# Designing a minibinder for a tail fiber assembly protein

The target is a tail fiber assembly protein, or possibly one domain of it: MKQIYKYDNEMNYVPYGNMIINDGDNIPEGYTDIPPVNPDGSGMYKPVFDKDKSVWRETATQEYIDSLQPPPPEPSELDILSEKVADIYYMIAIGG

The starting binder has 82 residues: GKIEREEVAYQKGNYLLFISIFVYEDEDDGEEKMRLVADLFKKNENGLWEQLDFRIEMYAPPDPEEIDLFLKKALEILKLFQ

Predicted structure:
């Protein structure tokens, strides 16, 4: 399985538009298997896909970045879940 | 430096939790850092996995214990679906 990432007609990343496909499947039009991350692994603020070079580019201006509030603690379903009864946890070995 | 990426998937019925782990070198201090992302997908009527409007992201030291904590919390969220 692999994740593929959606871009729109203006080459902007479409948040929450991702799909999972099998490793042998063809990638549909409007998708790429290249993650929209900076070369250092950090997430991009405003990713734009360059189809000719098959890369994402960060296009967020410093003004756009500065305009973002510090992320509030996400109203996370984790907080809801952690208040519930202790359940059986799955432990998964992570390759690395 | 290089970026190392590992991916782990958990499936529960028609839901799939897809976890990406990035280990990279921070340009400011030269130390290794880690970014963990959990994305949630649901199988649609056509059998395709479509992303739900849900994502968890965490930056942490590249310690196995931090990975374990992230995975446990993400799996607890998966229990809320269905």
């Amino acid at each position: 399985m692999k994740q593929i990432y959606k871009y729109d007609n203006e080459m902007n990343y479409v948040p929450y538009g991702n799909m999972i496909i099998n490793d042998g499947d063809n990638i549909p039009e409007g998708y790429t298997d290249i993650p929209p991350v900076n070369p250092d692994g950090s997430g991009m603020y405003k990713p734009v896909f360059d189809k000719d070079k098959s890369v994402w580019r960060e296009t967020a201006t410093q003004e756009y970045i500065d305009s973002l509030q510090p992320p509030p603690p996400e109203p996370s379903e984790l907080d809801i879940l952690s208040e519930k009864v202790a359940d059986i946890y799955y432990m998964i070995a992570i390759g690395g | 430096g290089k970026i190392e990426r590992e991916e782990v998937a958990y499936q529960k019925g028609n839901y799939l939790l897809f976890i990406s782990i990035f280990v990279y070198e921070d340009e400011d201090d030269g130390e290794e850092k880690m970014r963990l992302v959990a994305d949630l997908f649901k199988k649609n009527e056509n059998g395709l996995w479509e992303q739900l409007d849900f994502r968890i992201e965490m930056y942490a030291p590249p310690d196995p214990e931090e990975i374990d904590l992230f995975l446990k919390k993400a799996l607890e969220i998966l229990k809320l679906f269905q």

The site includes target strand residues Gln3, Met19 and Ile20 and the loops around target Tyr16 and Gly41. All structures and outcomes here come from computation rather than measurement. Each variant edits the parent sequence, the best design so far, and replaces it only by improving on it. Residues belong to the binder unless marked as the target's.

## The binder's sheet and its margins

Problem: How do valine in place of Leu16 and arginine in place of Lys79 change predicted affinity?

Solution: They probably leave it about unchanged. On strand 2, the smaller but still hydrophobic valine keeps leucine's contacts with target Met1 and Ile20. Helix position 79 makes no lasting contact.

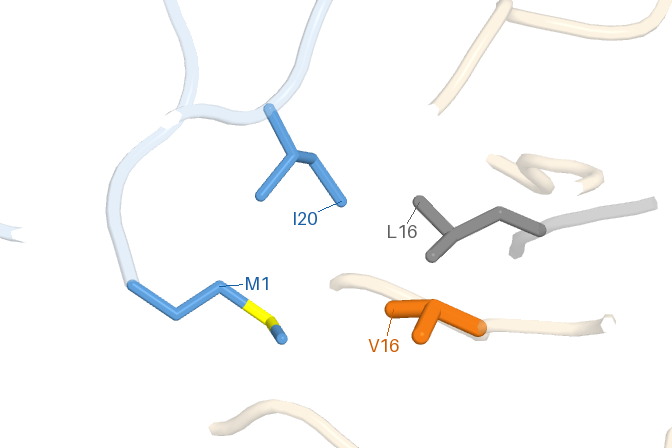
Valine (orange) in place of Leu16 (gray), with target Met1 and Ile20 (blue). Throughout, dashed lines are the polar contacts of just the one model drawn; the text counts only contacts that most of the models share.

Problem: True or false: aspartate in place of Glu6, alanine in place of Ile21, aspartate in place of Leu52 and arginine in place of Glu76 weaken predicted binding.

Solution: False; it stays about level. On the helix, Arg76 gains a salt bridge to target Asp87 but approaches positively charged target Lys84, while Tyr59 loses target Ser42 and Gly43. These effects may cancel.

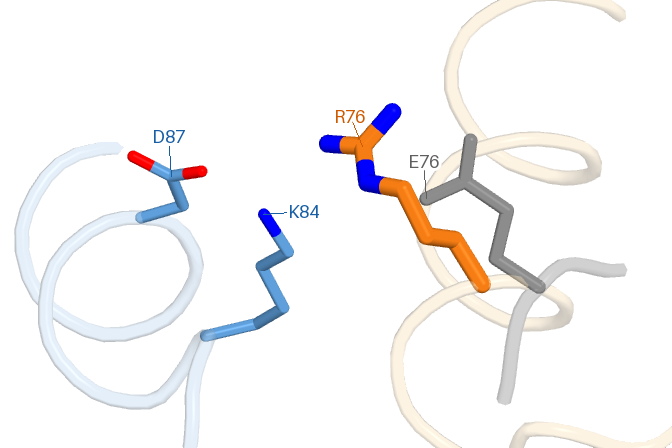
Arginine in place of Glu76, with target Lys84 and Asp87.

Problem: Describe predicted binding with glutamate in place of Arg5, leucine in place of Phe41, histidine in place of Tyr59 and phenylalanine in place of Leu71.

Solution: It is predicted to be weaker, with no reliable placement. The parent's Phe41, on strand 3, covers target Gln3, Asn18, Met19 and Ile20. Leucine may cover less, though any of the edits could contribute.

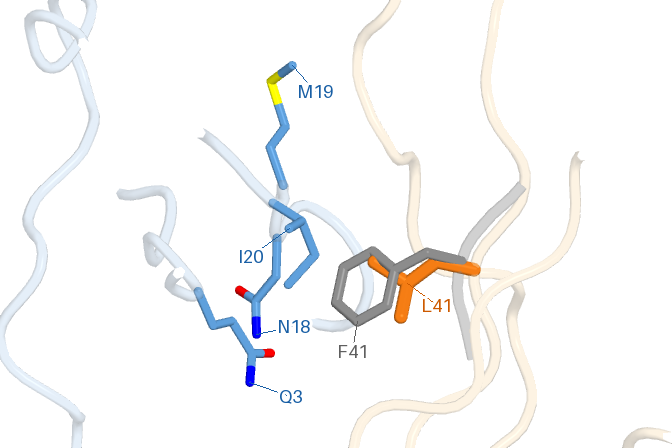
Leucine in place of Phe41, overlaid on the parent's pose, with target Gln3, Asn18, Met19 and Ile20.

Problem: How does proline in place of Asp53 change predicted affinity?

Solution: It probably raises it, and Pro53 is carried forward. Both loop residues rest against target Tyr16, but proline's rigid, nonpolar ring may suit an aromatic neighbour better than a carboxylate does. The binder also shifts, bringing Phe22 against target Val37.

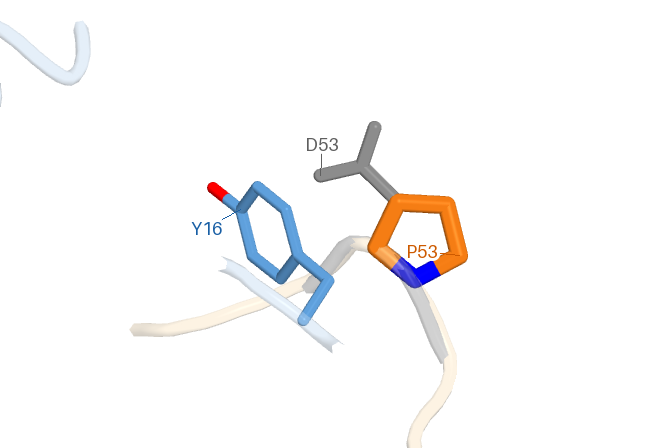
Proline in place of Asp53, with target Tyr16.

Problem: True or false: threonine in place of Ser20 and leucine in place of Glu50 weaken predicted binding.

Solution: False; the prediction improves, and both edits stay. On strand 4, Glu50 only grazes target Asn18, whereas leucine lies against target Met19, a plausible hydrophobic gain. Position 20 skims target Gln3 either way, but its contribution cannot be separated.

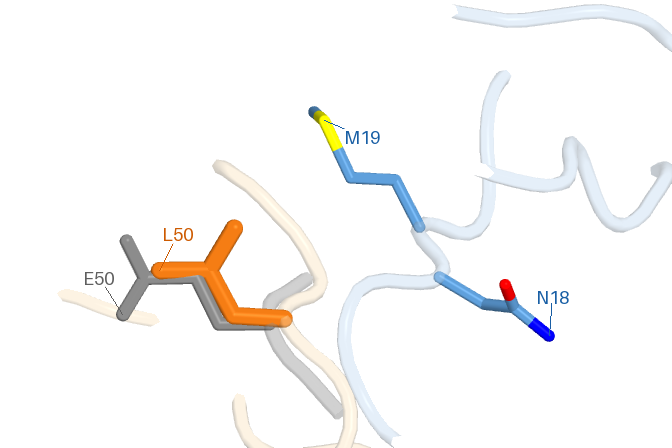
Leucine in place of Glu50, with target Asn18 and Met19.

## The target's loops and strand edge

Problem: Describe predicted binding with glutamate in place of both Arg5 and Arg55, histidine in place of Arg35 and aspartate in place of Pro62.

Solution: It is computed to be far weaker. Position 5 loosens against target Pro35, and Gln51 loses a hydrogen bond to target Asn18. His35 retains arginine's bond to the backbone of target Gly41. A more negative binder may be unwelcome near target Asp40.

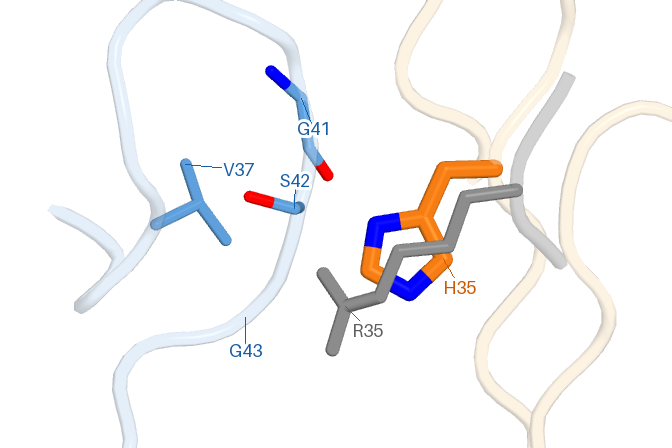
Histidine in place of Arg35, with target Val37, Gly41, Ser42 and Gly43.

Problem: How do threonine in place of Arg5, tyrosine in place of Arg35, arginine in place of Phe41 and glycine in place of Leu48 change predicted affinity?

Solution: They probably lower it sharply, and the modelled placement is uncertain. Arginine may put charge against target Met19 and Ile20, where Phe41 sits, while glycine removes the strand 4 side chain touching that methionine.

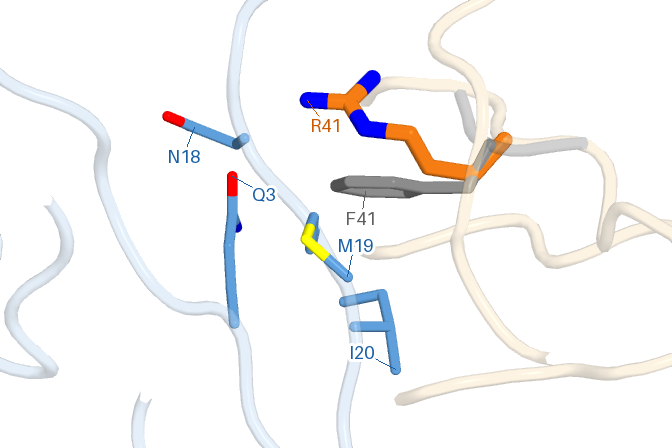
Arginine in place of Phe41, overlaid on the parent's pose, with target Gln3, Asn18, Met19 and Ile20.

Problem: True or false: histidine in place of Arg35 and leucine in place of Lys79 weaken predicted binding.

Solution: False; modelled binding tightens, and both edits are kept. On strand 3, histidine preserves the bond to target Gly41 but leaves target Ser42, and Phe22 gains target Pro35. Position 79 remains outside the interface. Histidine alone therefore seems unlikely to explain the earlier loss in a variant containing it.

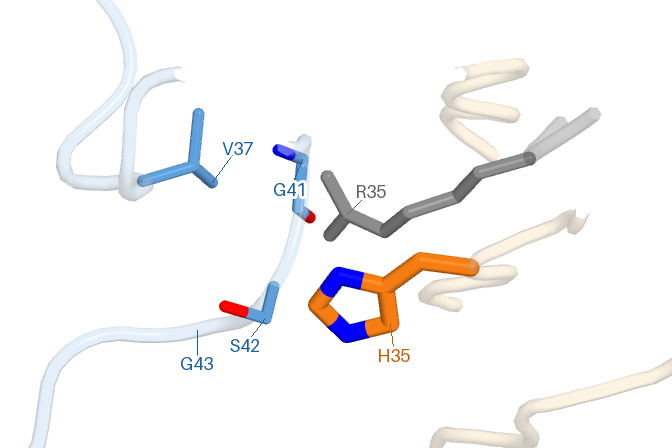
Histidine in place of Arg35, with target Val37, Gly41, Ser42 and Gly43.

Problem: Describe predicted binding with phenylalanine in place of Gln11, histidine in place of Tyr24, asparagine in place of Gln51 and tyrosine in place of Phe54.

Solution: Much weaker binding is expected, and no dependable pose emerges. Gln51, on strand 4, hydrogen-bonds to the backbone of target Tyr16, Gly17 and Asn18, which the shorter asparagine may not reach. Replacing Tyr24 may also disturb contact with target Asp40 and Gly41.

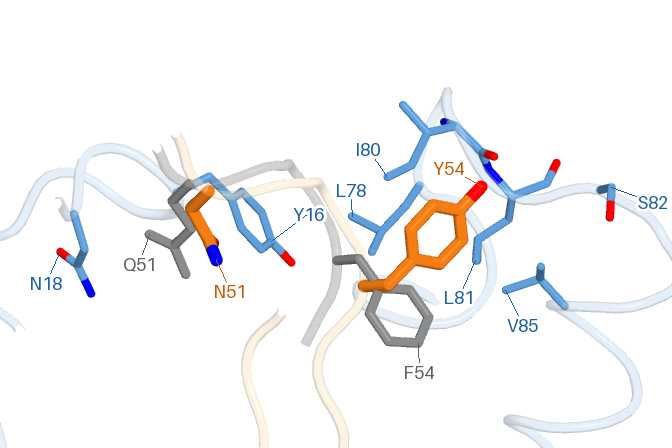
Asparagine in place of Gln51 and tyrosine in place of Phe54, overlaid on the parent's pose, with target Tyr16, Asn18 and Leu78.

## The binder's helix and the interface periphery

Problem: How do arginine in place of Leu40 and isoleucine in place of Lys73 change predicted affinity?

Solution: They probably lower it. Ile73 on the helix merely brushes target Val85, and Pro53 loses target Tyr16. Position 40 has no stable target contact either way, so a charge there might act by unsettling the binder's fold.

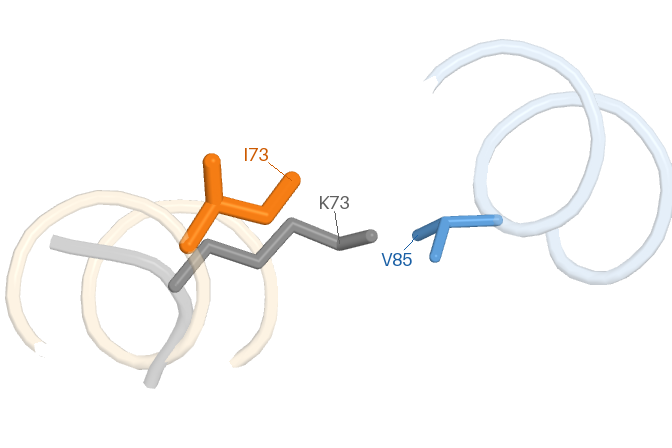
Isoleucine in place of Lys73, with target Val85.

Problem: True or false: methionine in place of Leu80 weakens predicted binding.

Solution: True, and greatly. Leu80 on the helix rests against target Val85; methionine loses that contact as the binder shifts. Branched leucine may hold this arrangement better than flexible methionine.

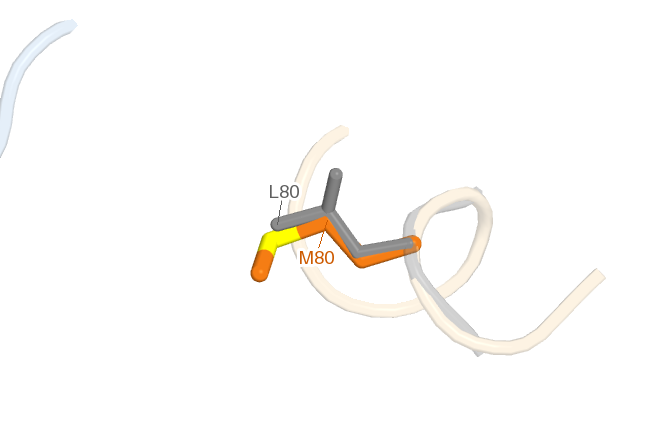
Methionine in place of Leu80, with no target residue close enough to draw.

Problem: Describe predicted binding with arginine in place of Lys42.

Solution: It is expected to roughly match the parent sequence's. This strand 3 edit conserves charge, and neither side chain engages the target.

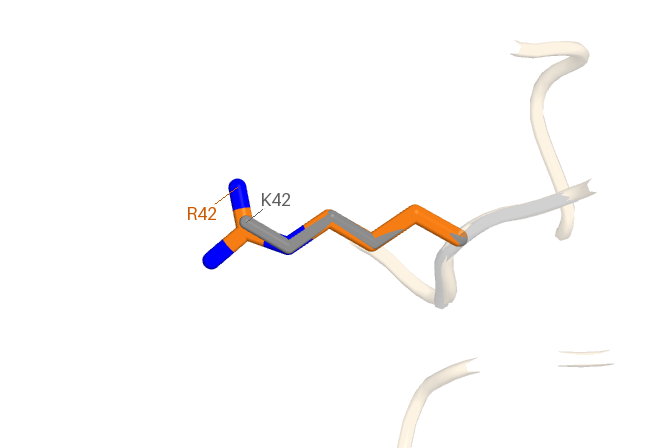
Arginine in place of Lys42, with no target residue close enough to draw.

## Across the sheet, from target Asp40 to Met19

Problem: How do asparagine in place of Tyr24, alanine in place of His35, tryptophan in place of Arg55 and glutamine in place of Leu80 change predicted affinity?

Solution: They probably lower it greatly, leaving no trustworthy pose. The edits remove the ring against target Asp40 and Gly41, the side chain bonding to that glycine, and the hydrophobic partner of target Val85. Any of these could matter.

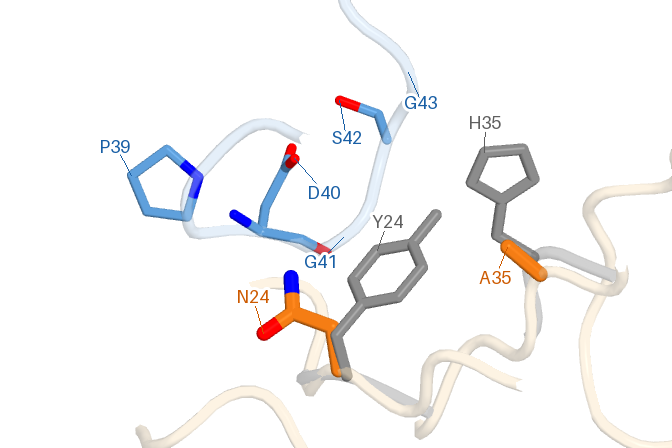
Asparagine in place of Tyr24 and alanine in place of His35, overlaid on the parent's pose, with target Pro39 through Gly43.

Problem: True or false: glutamate in place of both Lys2 and Lys73, proline in place of Ile3 and isoleucine in place of Arg5 weaken predicted binding.

Solution: False; computed binding improves, and all four edits are retained. In the opening loop, Pro3 touches target Asp40 as well as Gly41, isoleucine's partner, and Glu2 grazes target Pro39. A better loop fit may outweigh position 5 losing target Pro35.

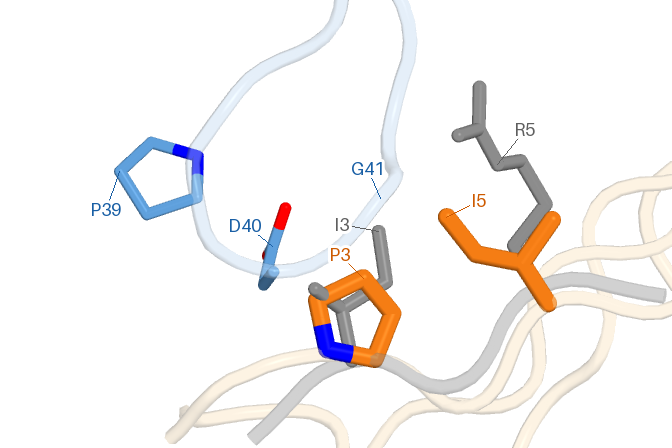
Proline in place of Ile3 and isoleucine in place of Arg5, with target Pro39, Asp40 and Gly41.

Problem: Describe predicted binding with isoleucine in place of Leu17, arginine in place of Lys33, glycine in place of Met58 and asparagine in place of Lys72.

Solution: It is predicted to be tighter, and these edits join the parent sequence. None of these strand and helix positions steadily touches the target, so their contacts offer no explanation. The shifted pose separates Glu27 from target Asp40, possibly easing repulsion.

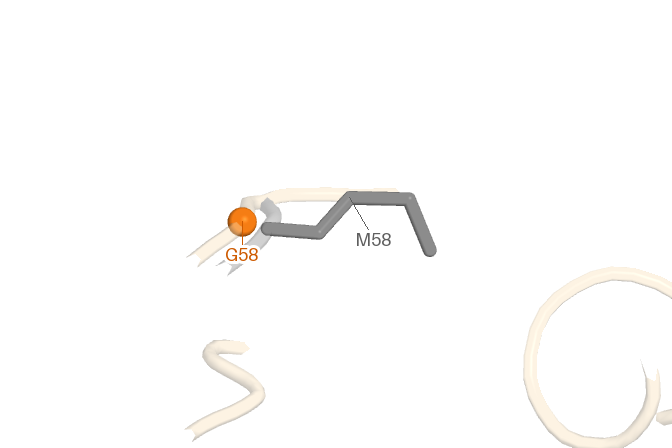
Glycine in place of Met58, with no target residue close enough to draw.

Problem: How do valine in place of Leu40, leucine in place of Phe41, phenylalanine in place of Leu50 and methionine in place of Phe81 change predicted affinity?

Solution: They probably lower it steeply, and the binder cannot be placed with confidence. Phe41 and Leu50 both meet target Met19 in the parent. Exchanging their side chains preserves hydrophobicity but may spoil the fit, although the other edits could contribute.

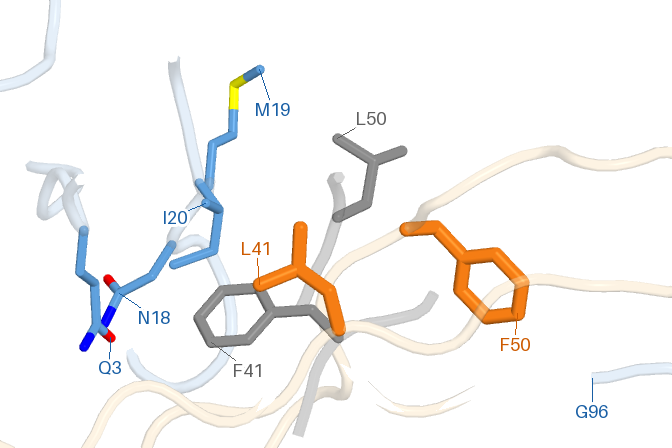
Leucine in place of Phe41 and phenylalanine in place of Leu50, overlaid on the parent's pose, with target Gln3, Asn18, Met19 and Ile20.

## The whole interface

The best design, predicted to bind far better than the start, is: GEPEIEEVAYQKGNYLIFITIFVYEDEDDGEERMHLVADLFKKNENGLWLQLPFRIEGYAPPDPEEIDLFLNEALEILLLFQ

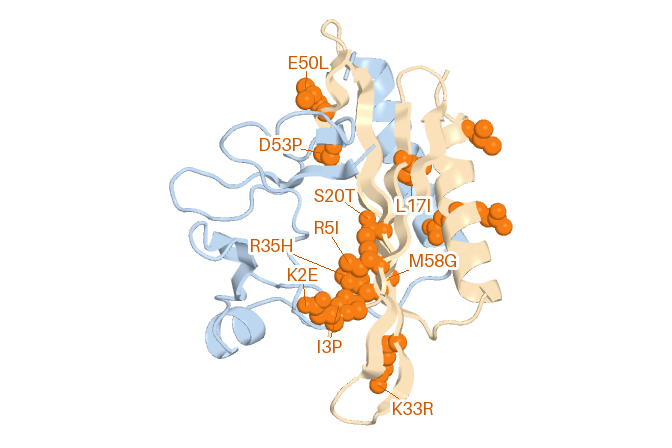
The final complex, with the target pale blue, the binder pale orange and side chains differing from the start as orange spheres.

The predictions favor a hydrophobic sheet face over target Met19 and Ile20: aromatic Phe18, Phe41 and Trp49, with aliphatic side chains at 16, 48 and 50. Hydrogen bonds join Asp39 to target Gln3, Gln51 to target Tyr16 through Asn18, and the Trp49 backbone to target Ile20.

At the target's loops, they favor Pro53 against target Tyr16, Pro3 and the rings of Phe22 and Tyr24 around target Asp40 and Gly41, and hydrogen-bonding His35 and Tyr59 at target Gly41 and Gly43.

They disfavor methionine in place of Leu80. Less certainly, since these edits come in groups, they argue against replacing Phe41 or Tyr24, shortening Gln51, or putting a charge at position 40.